# An antibody Fv against a DUF961 protein, change by change

The starting design is an antibody Fv modelled against the strands and neighbouring loops of a DUF961 domain-containing protein from Eubacteriales. All structures and binding outcomes here are computed, and none has been checked by experiment.

Target: MSKLVGFRRFTSKKNGKDYCVAEVVTPFNQRELNAGAVGSKTEQVFMPENQYDLLKTSDIGKELQFDYELSGGRAYLVNVTVK

Starting design: VH: EVQLVESGGGLVQPGGSLRLSCAASGFTKSDSFTNWVRQAPGKGLEWVGEIAIFGPDETTHYAESVKGRFTISRDDSKNSLYLQMNSLKTEDTAVYYCARLYFSYDSSSGRYRRQFPWGQGTTVTVSS VL: DIVMTQTPLSLSVTPGQPASISCKSSQSLLWSNGRTFLNWVLQKPGQSPQRLIYEASKRYSGVPDRFSGSGSGTDFTLKISRVEAEDVGVYYCMQTDGQYTFGQGTKLEIK

Predicted starting complex, target first:
Amino acid sequence: MSKLVGFRRFTSKKNGKDYCVAEVVTPFNQRELNAGAVGSKTEQVFMPENQYDLLKTSDIGKELQFDYELSGGRAYLVNVTVK
Amino acid sequence: EVQLVESGGGLVQPGGSLRLSCAASGFTKSDSFTNWVRQAPGKGLEWVGEIAIFGPDETTHYAESVKGRFTISRDDSKNSLYLQMNSLKTEDTAVYYCARLYFSYDSSSGRYRRQFPWGQGTTVTVSS
Amino acid sequence: DIVMTQTPLSLSVTPGQPASISCKSSQSLLWSNGRTFLNWVLQKPGQSPQRLIYEASKRYSGVPDRFSGSGSGTDFTLKISRVEAEDVGVYYCMQTDGQYTFGQGTKLEIK
Repeated sequence: MSKLVGFRRFTSKKNGKDYCVAEVVTPFNQRELNAGAVGSKTEQVFMPENQYDLLKTSDIGKELQFDYELSGGRAYLVNVTVK
Repeated sequence: EVQLVESGGGLVQPGGSLRLSCAASGFTKSDSFTNWVRQAPGKGLEWVGEIAIFGPDETTHYAESVKGRFTISRDDSKNSLYLQMNSLKTEDTAVYYCARLYFSYDSSSGRYRRQFPWGQGTTVTVSS
Repeated sequence: DIVMTQTPLSLSVTPGQPASISCKSSQSLLWSNGRTFLNWVLQKPGQSPQRLIYEASKRYSGVPDRFSGSGSGTDFTLKISRVEAEDVGVYYCMQTDGQYTFGQGTKLEIK
């Protein structure tokens, strides 16, 4: 469902740590469409720490699969697969 | 595999405070669920709380029995997590373990591997 | 909180014989994606707990295949096909769907 449209590495000024963010486009669900949403939504997805080197320029436009773990009622992204 | 070492246990009077440490060796990444679990003498395991770190997000959760008295924090410069225990009660007497859930990527298989090491424990005794 | 109930609380087994431990949760541990947040840990005498099973039936690396987990929803079972002397200790089921909770433990002994 989510389509990769960009990604970037950066160092946070707040804590000095490196991050990798994927920019993805995801269709609105039916409830959102019924409420007047048009087109697709964009999301920033922080990549798992062990996958900062996963995404390549050739992956732009490919779909991503997201795997989550649940703890304390929160879903945490633990793995990304490029389809 | 990461090894976890707890420290900071000891004897303390009711109402006192103590800070436990969970130090990781062979692990430099922060993305993980780290849990404090305790075991009273002759009893089973009891979850105390967790810190979950993924990307910029850091969240903590606590068991009701310790909420407001115990605080989990981290010091990335020392690759360590802390359990600050205040207003200690005799029922807090236990061996305290840290256990960390994390995922390592295996490039040879193209799959991630679930890891869940436990430390050796540190003993806290709350007694007058 | 999700309550975890283990039976039996104690087991005495002749070496080479099978063992079976039951765990029931007060609510379903099945998530909408089909994953199940039920784990098993073992605490050997004088040692810290160690992981055995995640997602009801999946073994961690290094866990012998004589250990098997099954179940879904609220009813779970850990089986040891042939008990060995090194398997003695206390077995806990643990849920991770919410804030972690443990069963009371099942002590496995060799007779």

Binder residues carry HC (heavy chain) or LC (light chain), and unprefixed residues are the target's. Numbering is sequential along each chain.

CDR-H1 meets the target loop around Glu49, while CDR-H2 rests on Tyr19, Phe46 and Tyr76. CDR-H3 and CDR-L1 converge on the strand bearing Glu69 and Leu70. Each mutant is compared with the parent, the best design so far.

## The Glu69 strand and the aromatic patch

Q: What does LC F37Y do in CDR-L1?

A: Predicted affinity is about the same, so the parent stays. The ring still touches Leu70, and the added hydroxyl bonds to the Tyr68 backbone. However, LC Arg35 loses its own bond there and switches its salt bridge from Glu69 to Asp67, suggesting an even trade.

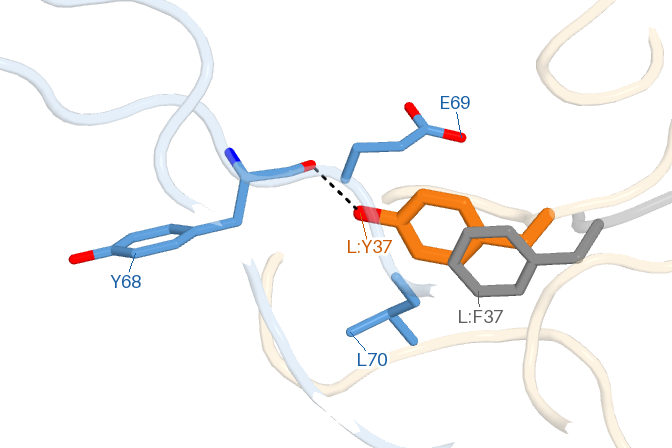
LC F37Y, with the old side chain gray, the new one orange, and target Tyr68, Glu69 and Leu70 blue. Only one of the repeated predictions is pictured each time, with dashes for its possible hydrogen bonds; only those that persist from model to model count as bonds in the text.

Q: How does HC A52R in CDR-H2 fare with LC R35K in CDR-L1?

A: Predicted binding is weaker. In the parent, HC Ala52 lies against Tyr76 and LC Arg35 engages Tyr68 and Glu69. The mutant cannot be placed reliably, so crowding by arginine and lysine's shorter reach are only possible explanations.

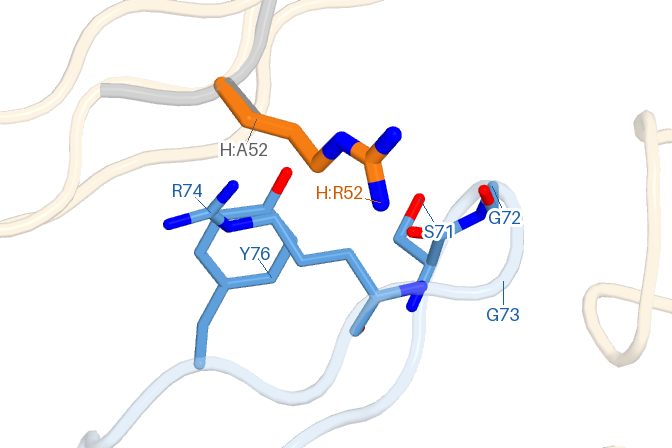
HC A52R laid onto the parent's pose, near Ser71, Arg74 and Tyr76.

Q: What about HC P56R with HC D57N, both in CDR-H2?

A: The predicted effect is negative. The proline rests on Tyr19 and Phe46, and the aspartate pairs with Arg74. The mutant's pose is uncertain, but losing either the compact ring or the charge pair could be costly.

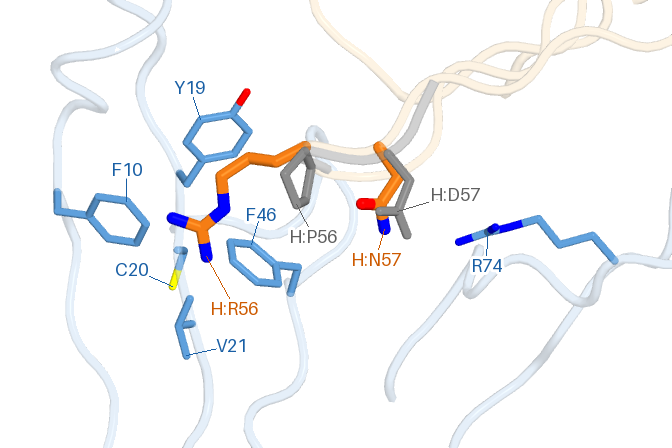
HC P56R and D57N laid onto the parent's pose, near Tyr19, Phe46 and Arg74.

## The Glu49 loop and the periphery

Q: What follows from HC D31N in CDR-H1?

A: Predicted affinity is lower. The aspartate hydrogen-bonds to the Glu49 backbone despite their like charges. Asparagine would remove the repulsion, yet gives no dependable pose, hinting that the carboxylate is worth its cost.

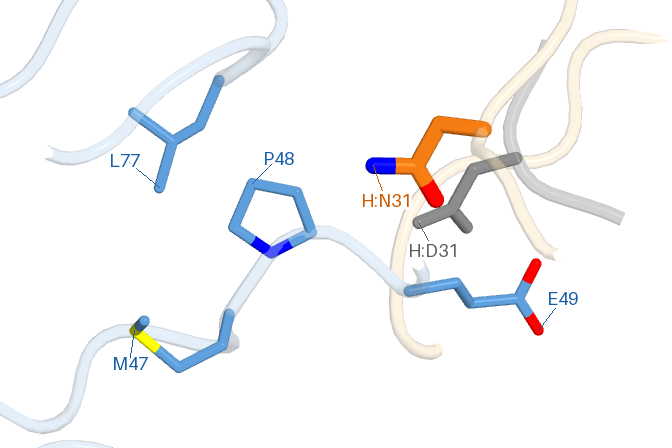
HC D31N beside Pro48, Glu49 and Leu77.

Q: Does LC Q99E in CDR-L3 matter?

A: Predicted binding is essentially unchanged. Neither side chain keeps a contact with the target, although HC Tyr105 now touches Gln51. The change is not kept.

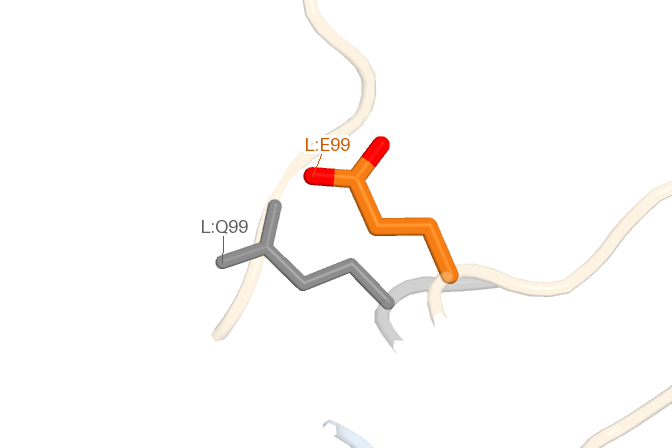
LC Q99E, with no target residue near enough to draw.

Q: What does reversing a charge with HC D31R do?

A: It is expected to reduce affinity. Arginine could in principle pair with Glu49, but cannot accept a backbone hydrogen bond as aspartate can. With no reliable pose, that explanation stays tentative.

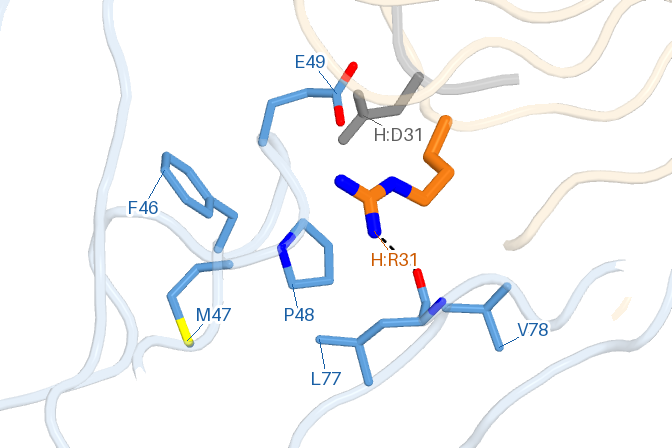
HC D31R near Phe46, Glu49 and Val78.

Q: And an aromatic ring there, HC D31Y?

A: Predicted binding weakens. Tyrosine may fit poorly where aspartate meets the Glu49 backbone, though its own contacts cannot be established.

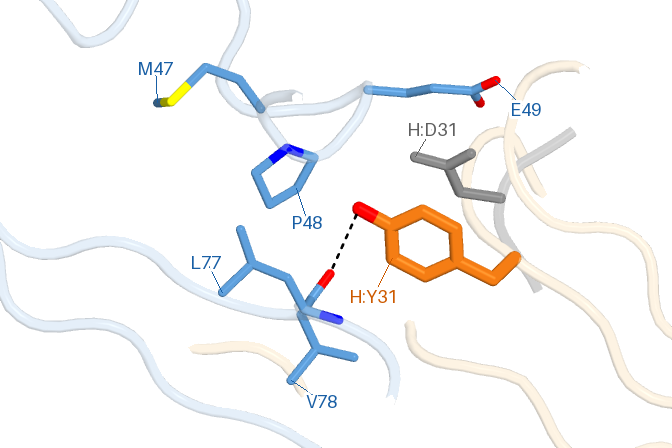
HC D31Y near Pro48, Glu49 and Leu77.

Q: What if HC D31S is paired with HC Y112F in CDR-H3?

A: The pair has a negative predicted effect. It removes the carboxylate beside Glu49 and the hydroxyl of a ring that touches Asn79. The pose is unresolved and neither change is isolated, though the result fits a preference for HC Asp31.

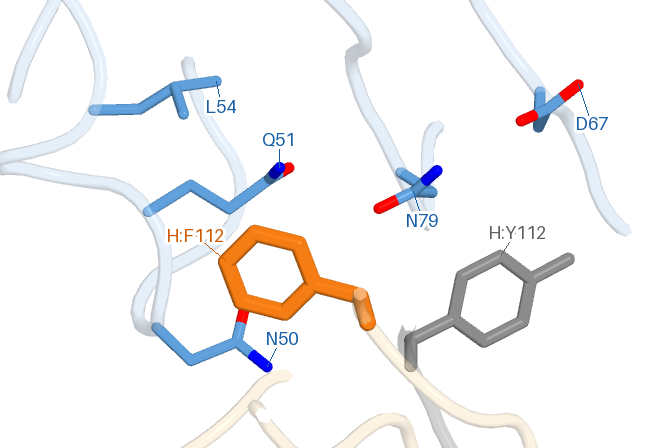
HC Y112F near Asn50, Asp67 and Asn79.

Q: How do HC S30Y in CDR-H1 and LC E55N in CDR-L2 fare?

A: Predicted affinity holds level, and the starting design remains the parent. HC residue 30 bonds to Glu49 through its backbone, which tyrosine preserves. LC Asn55 removes a like charge near Glu69 but makes no lasting contact.

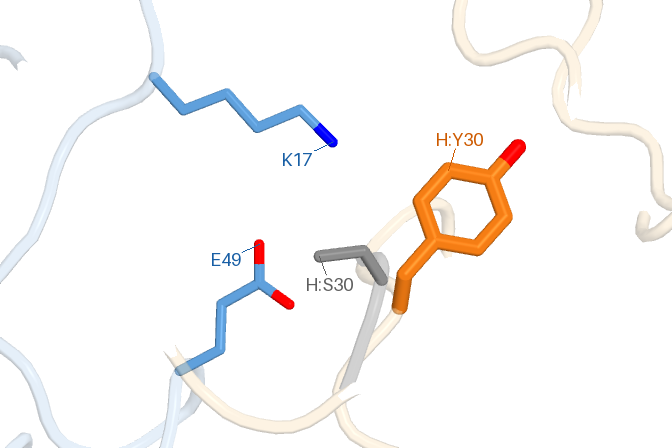
HC S30Y with Lys17 and Glu49.

## Around the Leu70 to Tyr76 turn

Q: What does LC D97F do in CDR-L3?

A: Predicted affinity is higher, and this mutant becomes the parent. Aspartate only grazes Leu70 and Gly73, whereas phenylalanine settles against Leu70, plausibly a better partner for that nonpolar side chain. LC Trp31 also gains contact with Tyr68, and LC Phe37 with Glu69.

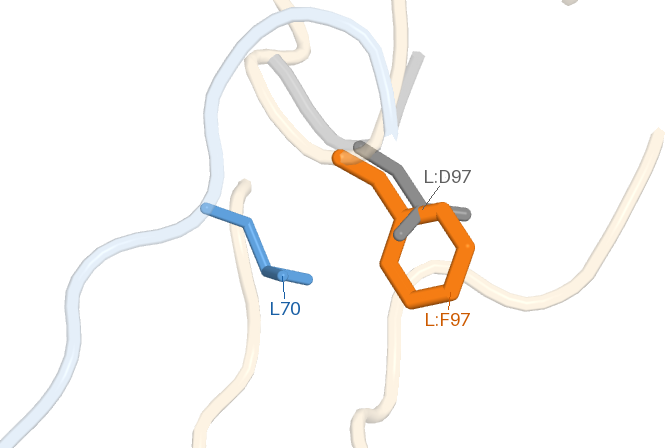
LC D97F beside Leu70.

Q: What comes of HC F33I in CDR-H1?

A: Predicted binding is much stronger, and the change is carried forward. Phenylalanine spans Glu69, Ser71 and Tyr76, while isoleucine touches only Tyr76. HC His61 now hydrogen-bonds to Arg74 and LC Thr96 makes a backbone bond with Gly72, though HC Glu50 loses its bond to Ser71. The smaller side chain may let the target's turn seat more closely.

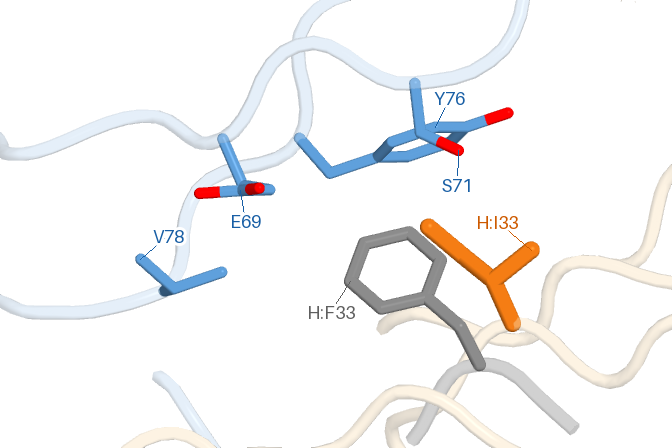
HC F33I among Glu69, Ser71, Tyr76 and Val78.

Q: What happens when HC K29S in CDR-H1 accompanies LC F37Y?

A: The predicted effect is positive, and both changes join the parent. Lysine merely touches Glu49, whereas serine adds a hydrogen bond. LC Tyr37 keeps its Leu70 packing and bonds to Glu69 and the Leu70 backbone. HC Tyr112 also bonds to Glu69, as HC Arg114 loses its salt bridge there. LC F37Y alone is neutral in the starting design, but the parent now differs, so neither change can take sole credit.

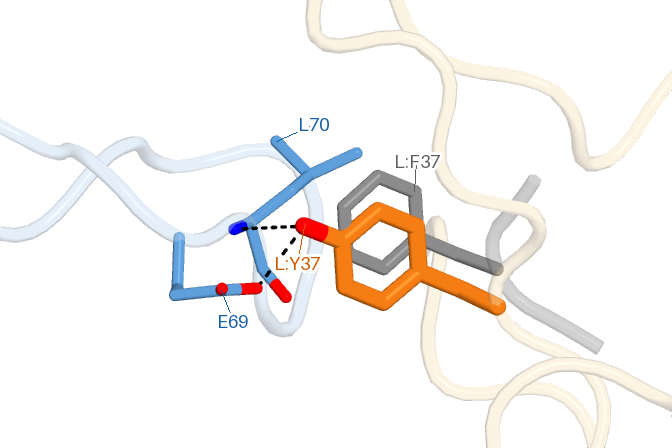
LC F37Y with Glu69 and Leu70.

## CDR-H3 and the surrounding loops

Q: How does HC Y112R fare with LC T96S in CDR-L3?

A: Together they are expected to reduce affinity. The tyrosine covers Asp67, Glu69, Val78 and Asn79. Arginine forms a salt bridge with Asp67 and touches Asn79, but leaves the others. LC Ser96 retains the backbone bond to Gly72, so lost ring packing is a plausible, unproven cause.

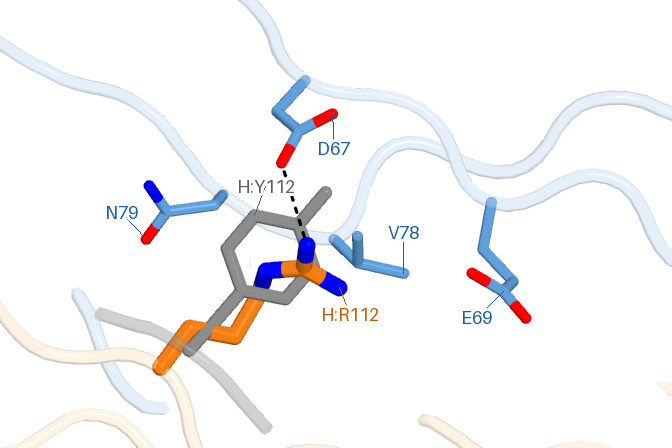
HC Y112R facing Asp67, Glu69, Val78 and Asn79.

Q: What about HC G55Y in CDR-H2 with HC Y112H?

A: Predicted affinity drops. Where glycine skims Tyr19 and Phe46, the new tyrosine lies against both, plus Phe10 and Ser12. But HC Pro56 loses Tyr19, and HC His112 only brushes Val78 and Asn79. These losses may outweigh the added packing.

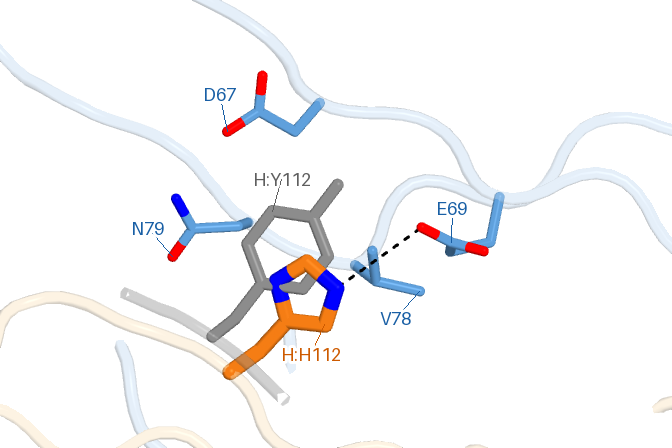
HC Y112H facing Asp67, Glu69, Val78 and Asn79.

Q: And HC G55Q combined with LC Y37L?

A: Predicted binding is comparable, so the parent stays. Glutamine reaches Glu49, which glycine does not. Leucine keeps the Leu70 contact without tyrosine's hydrogen bonds, while Glu69 trades its bond with HC Tyr112 for a salt bridge with HC Arg114. Gains and losses seem to balance.

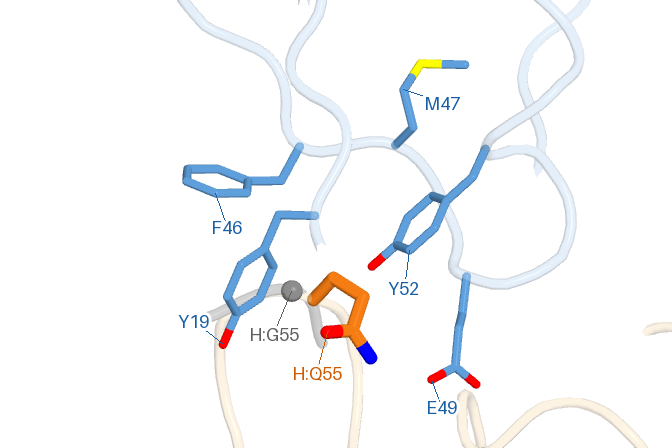
HC G55Q near Tyr19, Phe46 and Glu49.

Q: What does LC Y100L do in CDR-L3?

A: The predicted effect is neutral, and the change is left behind. Tyrosine's hydrogen bond to Ser71 disappears, as does the salt bridge from HC Glu50 to Arg74. A new backbone bond between LC Gly98 and Gly72 may compensate.

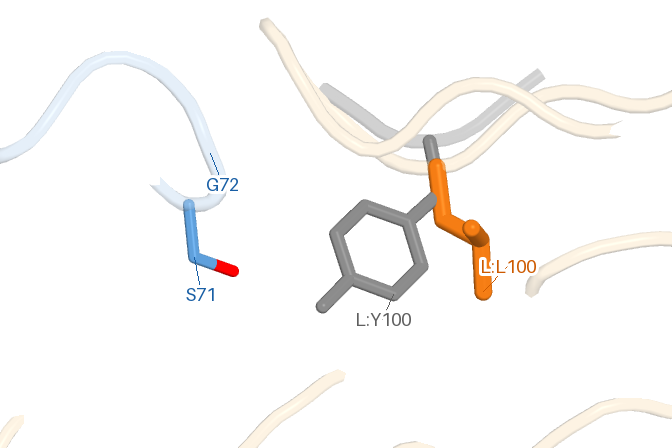
LC Y100L near Ser71 and Gly72.

Q: How does HC F103Y in CDR-H3 combine with LC Y100P?

A: Predicted binding is weaker. HC Tyr103 keeps phenylalanine's contacts with Asn50, Glu69 and Val78 and adds a hydrogen bond to Glu69. Proline gives up the Ser71 bond, and Arg74 loses its bonds to HC Glu50 and HC His61. Disturbance around the turn may be responsible, though either change could contribute.

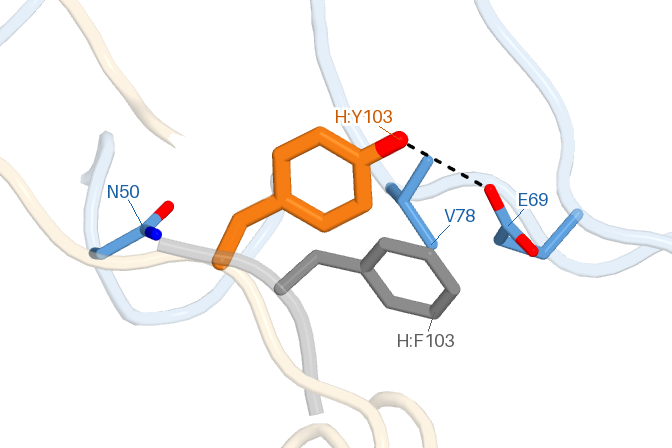
HC F103Y with Asn50, Glu69 and Val78.

## CDR-H1 at the Glu49 loop

Q: What does HC D31H do in this parent?

A: Predicted affinity is far lower. Histidine leans on Pro48 and loses aspartate's bond to the Glu49 backbone, while HC Ser29 stops packing against Glu49. As with the other replacements here, the likely lesson is that a short, charged hydrogen-bond acceptor suits this loop.

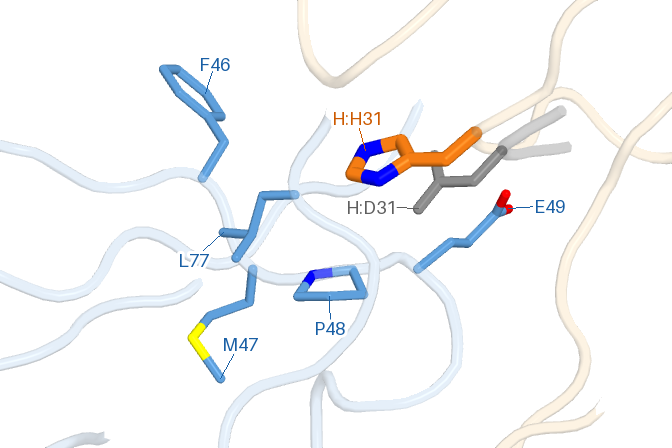
HC D31H near Phe46, Pro48 and Glu49.

## The whole interface

The best design overall carries HC K29S, HC F33I, LC F37Y and LC D97F. Its predicted binding is much stronger than the starting design's, and its interface is modelled with confidence.

Final design: VH: EVQLVESGGGLVQPGGSLRLSCAASGFTSSDSITNWVRQAPGKGLEWVGEIAIFGPDETTHYAESVKGRFTISRDDSKNSLYLQMNSLKTEDTAVYYCARLYFSYDSSSGRYRRQFPWGQGTTVTVSS VL: DIVMTQTPLSLSVTPGQPASISCKSSQSLLWSNGRTYLNWVLQKPGQSPQRLIYEASKRYSGVPDRFSGSGSGTDFTLKISRVEAEDVGVYYCMQTFGQYTFGQGTKLEIK

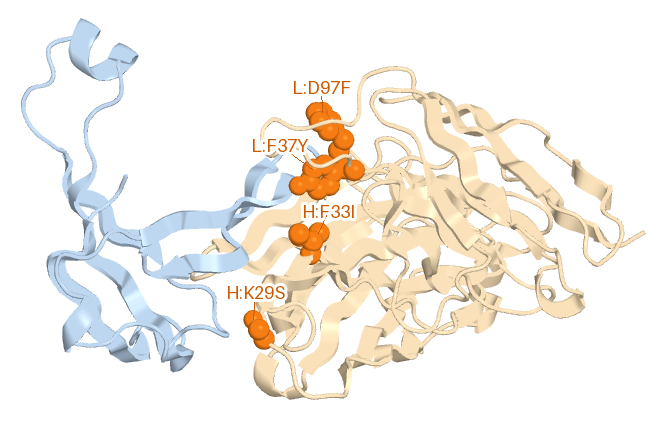
The final complex, with the target pale blue, the binder pale orange and side chains that differ from the start as orange spheres.

At the Glu49 loop, the predictions favor aspartate at HC 31, despite the neighbouring negative charge. Against Tyr76 they favor a compact hydrophobic side chain at HC 33, with isoleucine well ahead of phenylalanine. At Leu70 they prefer a nonpolar ring at LC 97 to an acid.

Evidence from paired changes is less certain. It supports a broadly packed tyrosine at HC 112, and the hydrogen-bonding combination of HC Ser29 and LC Tyr37. It also suggests keeping small HC Ala52 and HC Pro56 against the aromatic patch and preserving polar partners for Arg74. HC 30, LC 55 and LC 99 appear more tolerant, and LC 100 accepts leucine.

The predictions argue against replacing HC Asp31, putting arginine at HC 52 or 56, or giving up the packing of HC Tyr112. They also caution against judging a change by one added contact, since a new salt bridge or hydrogen bond can come with losses elsewhere in the interface.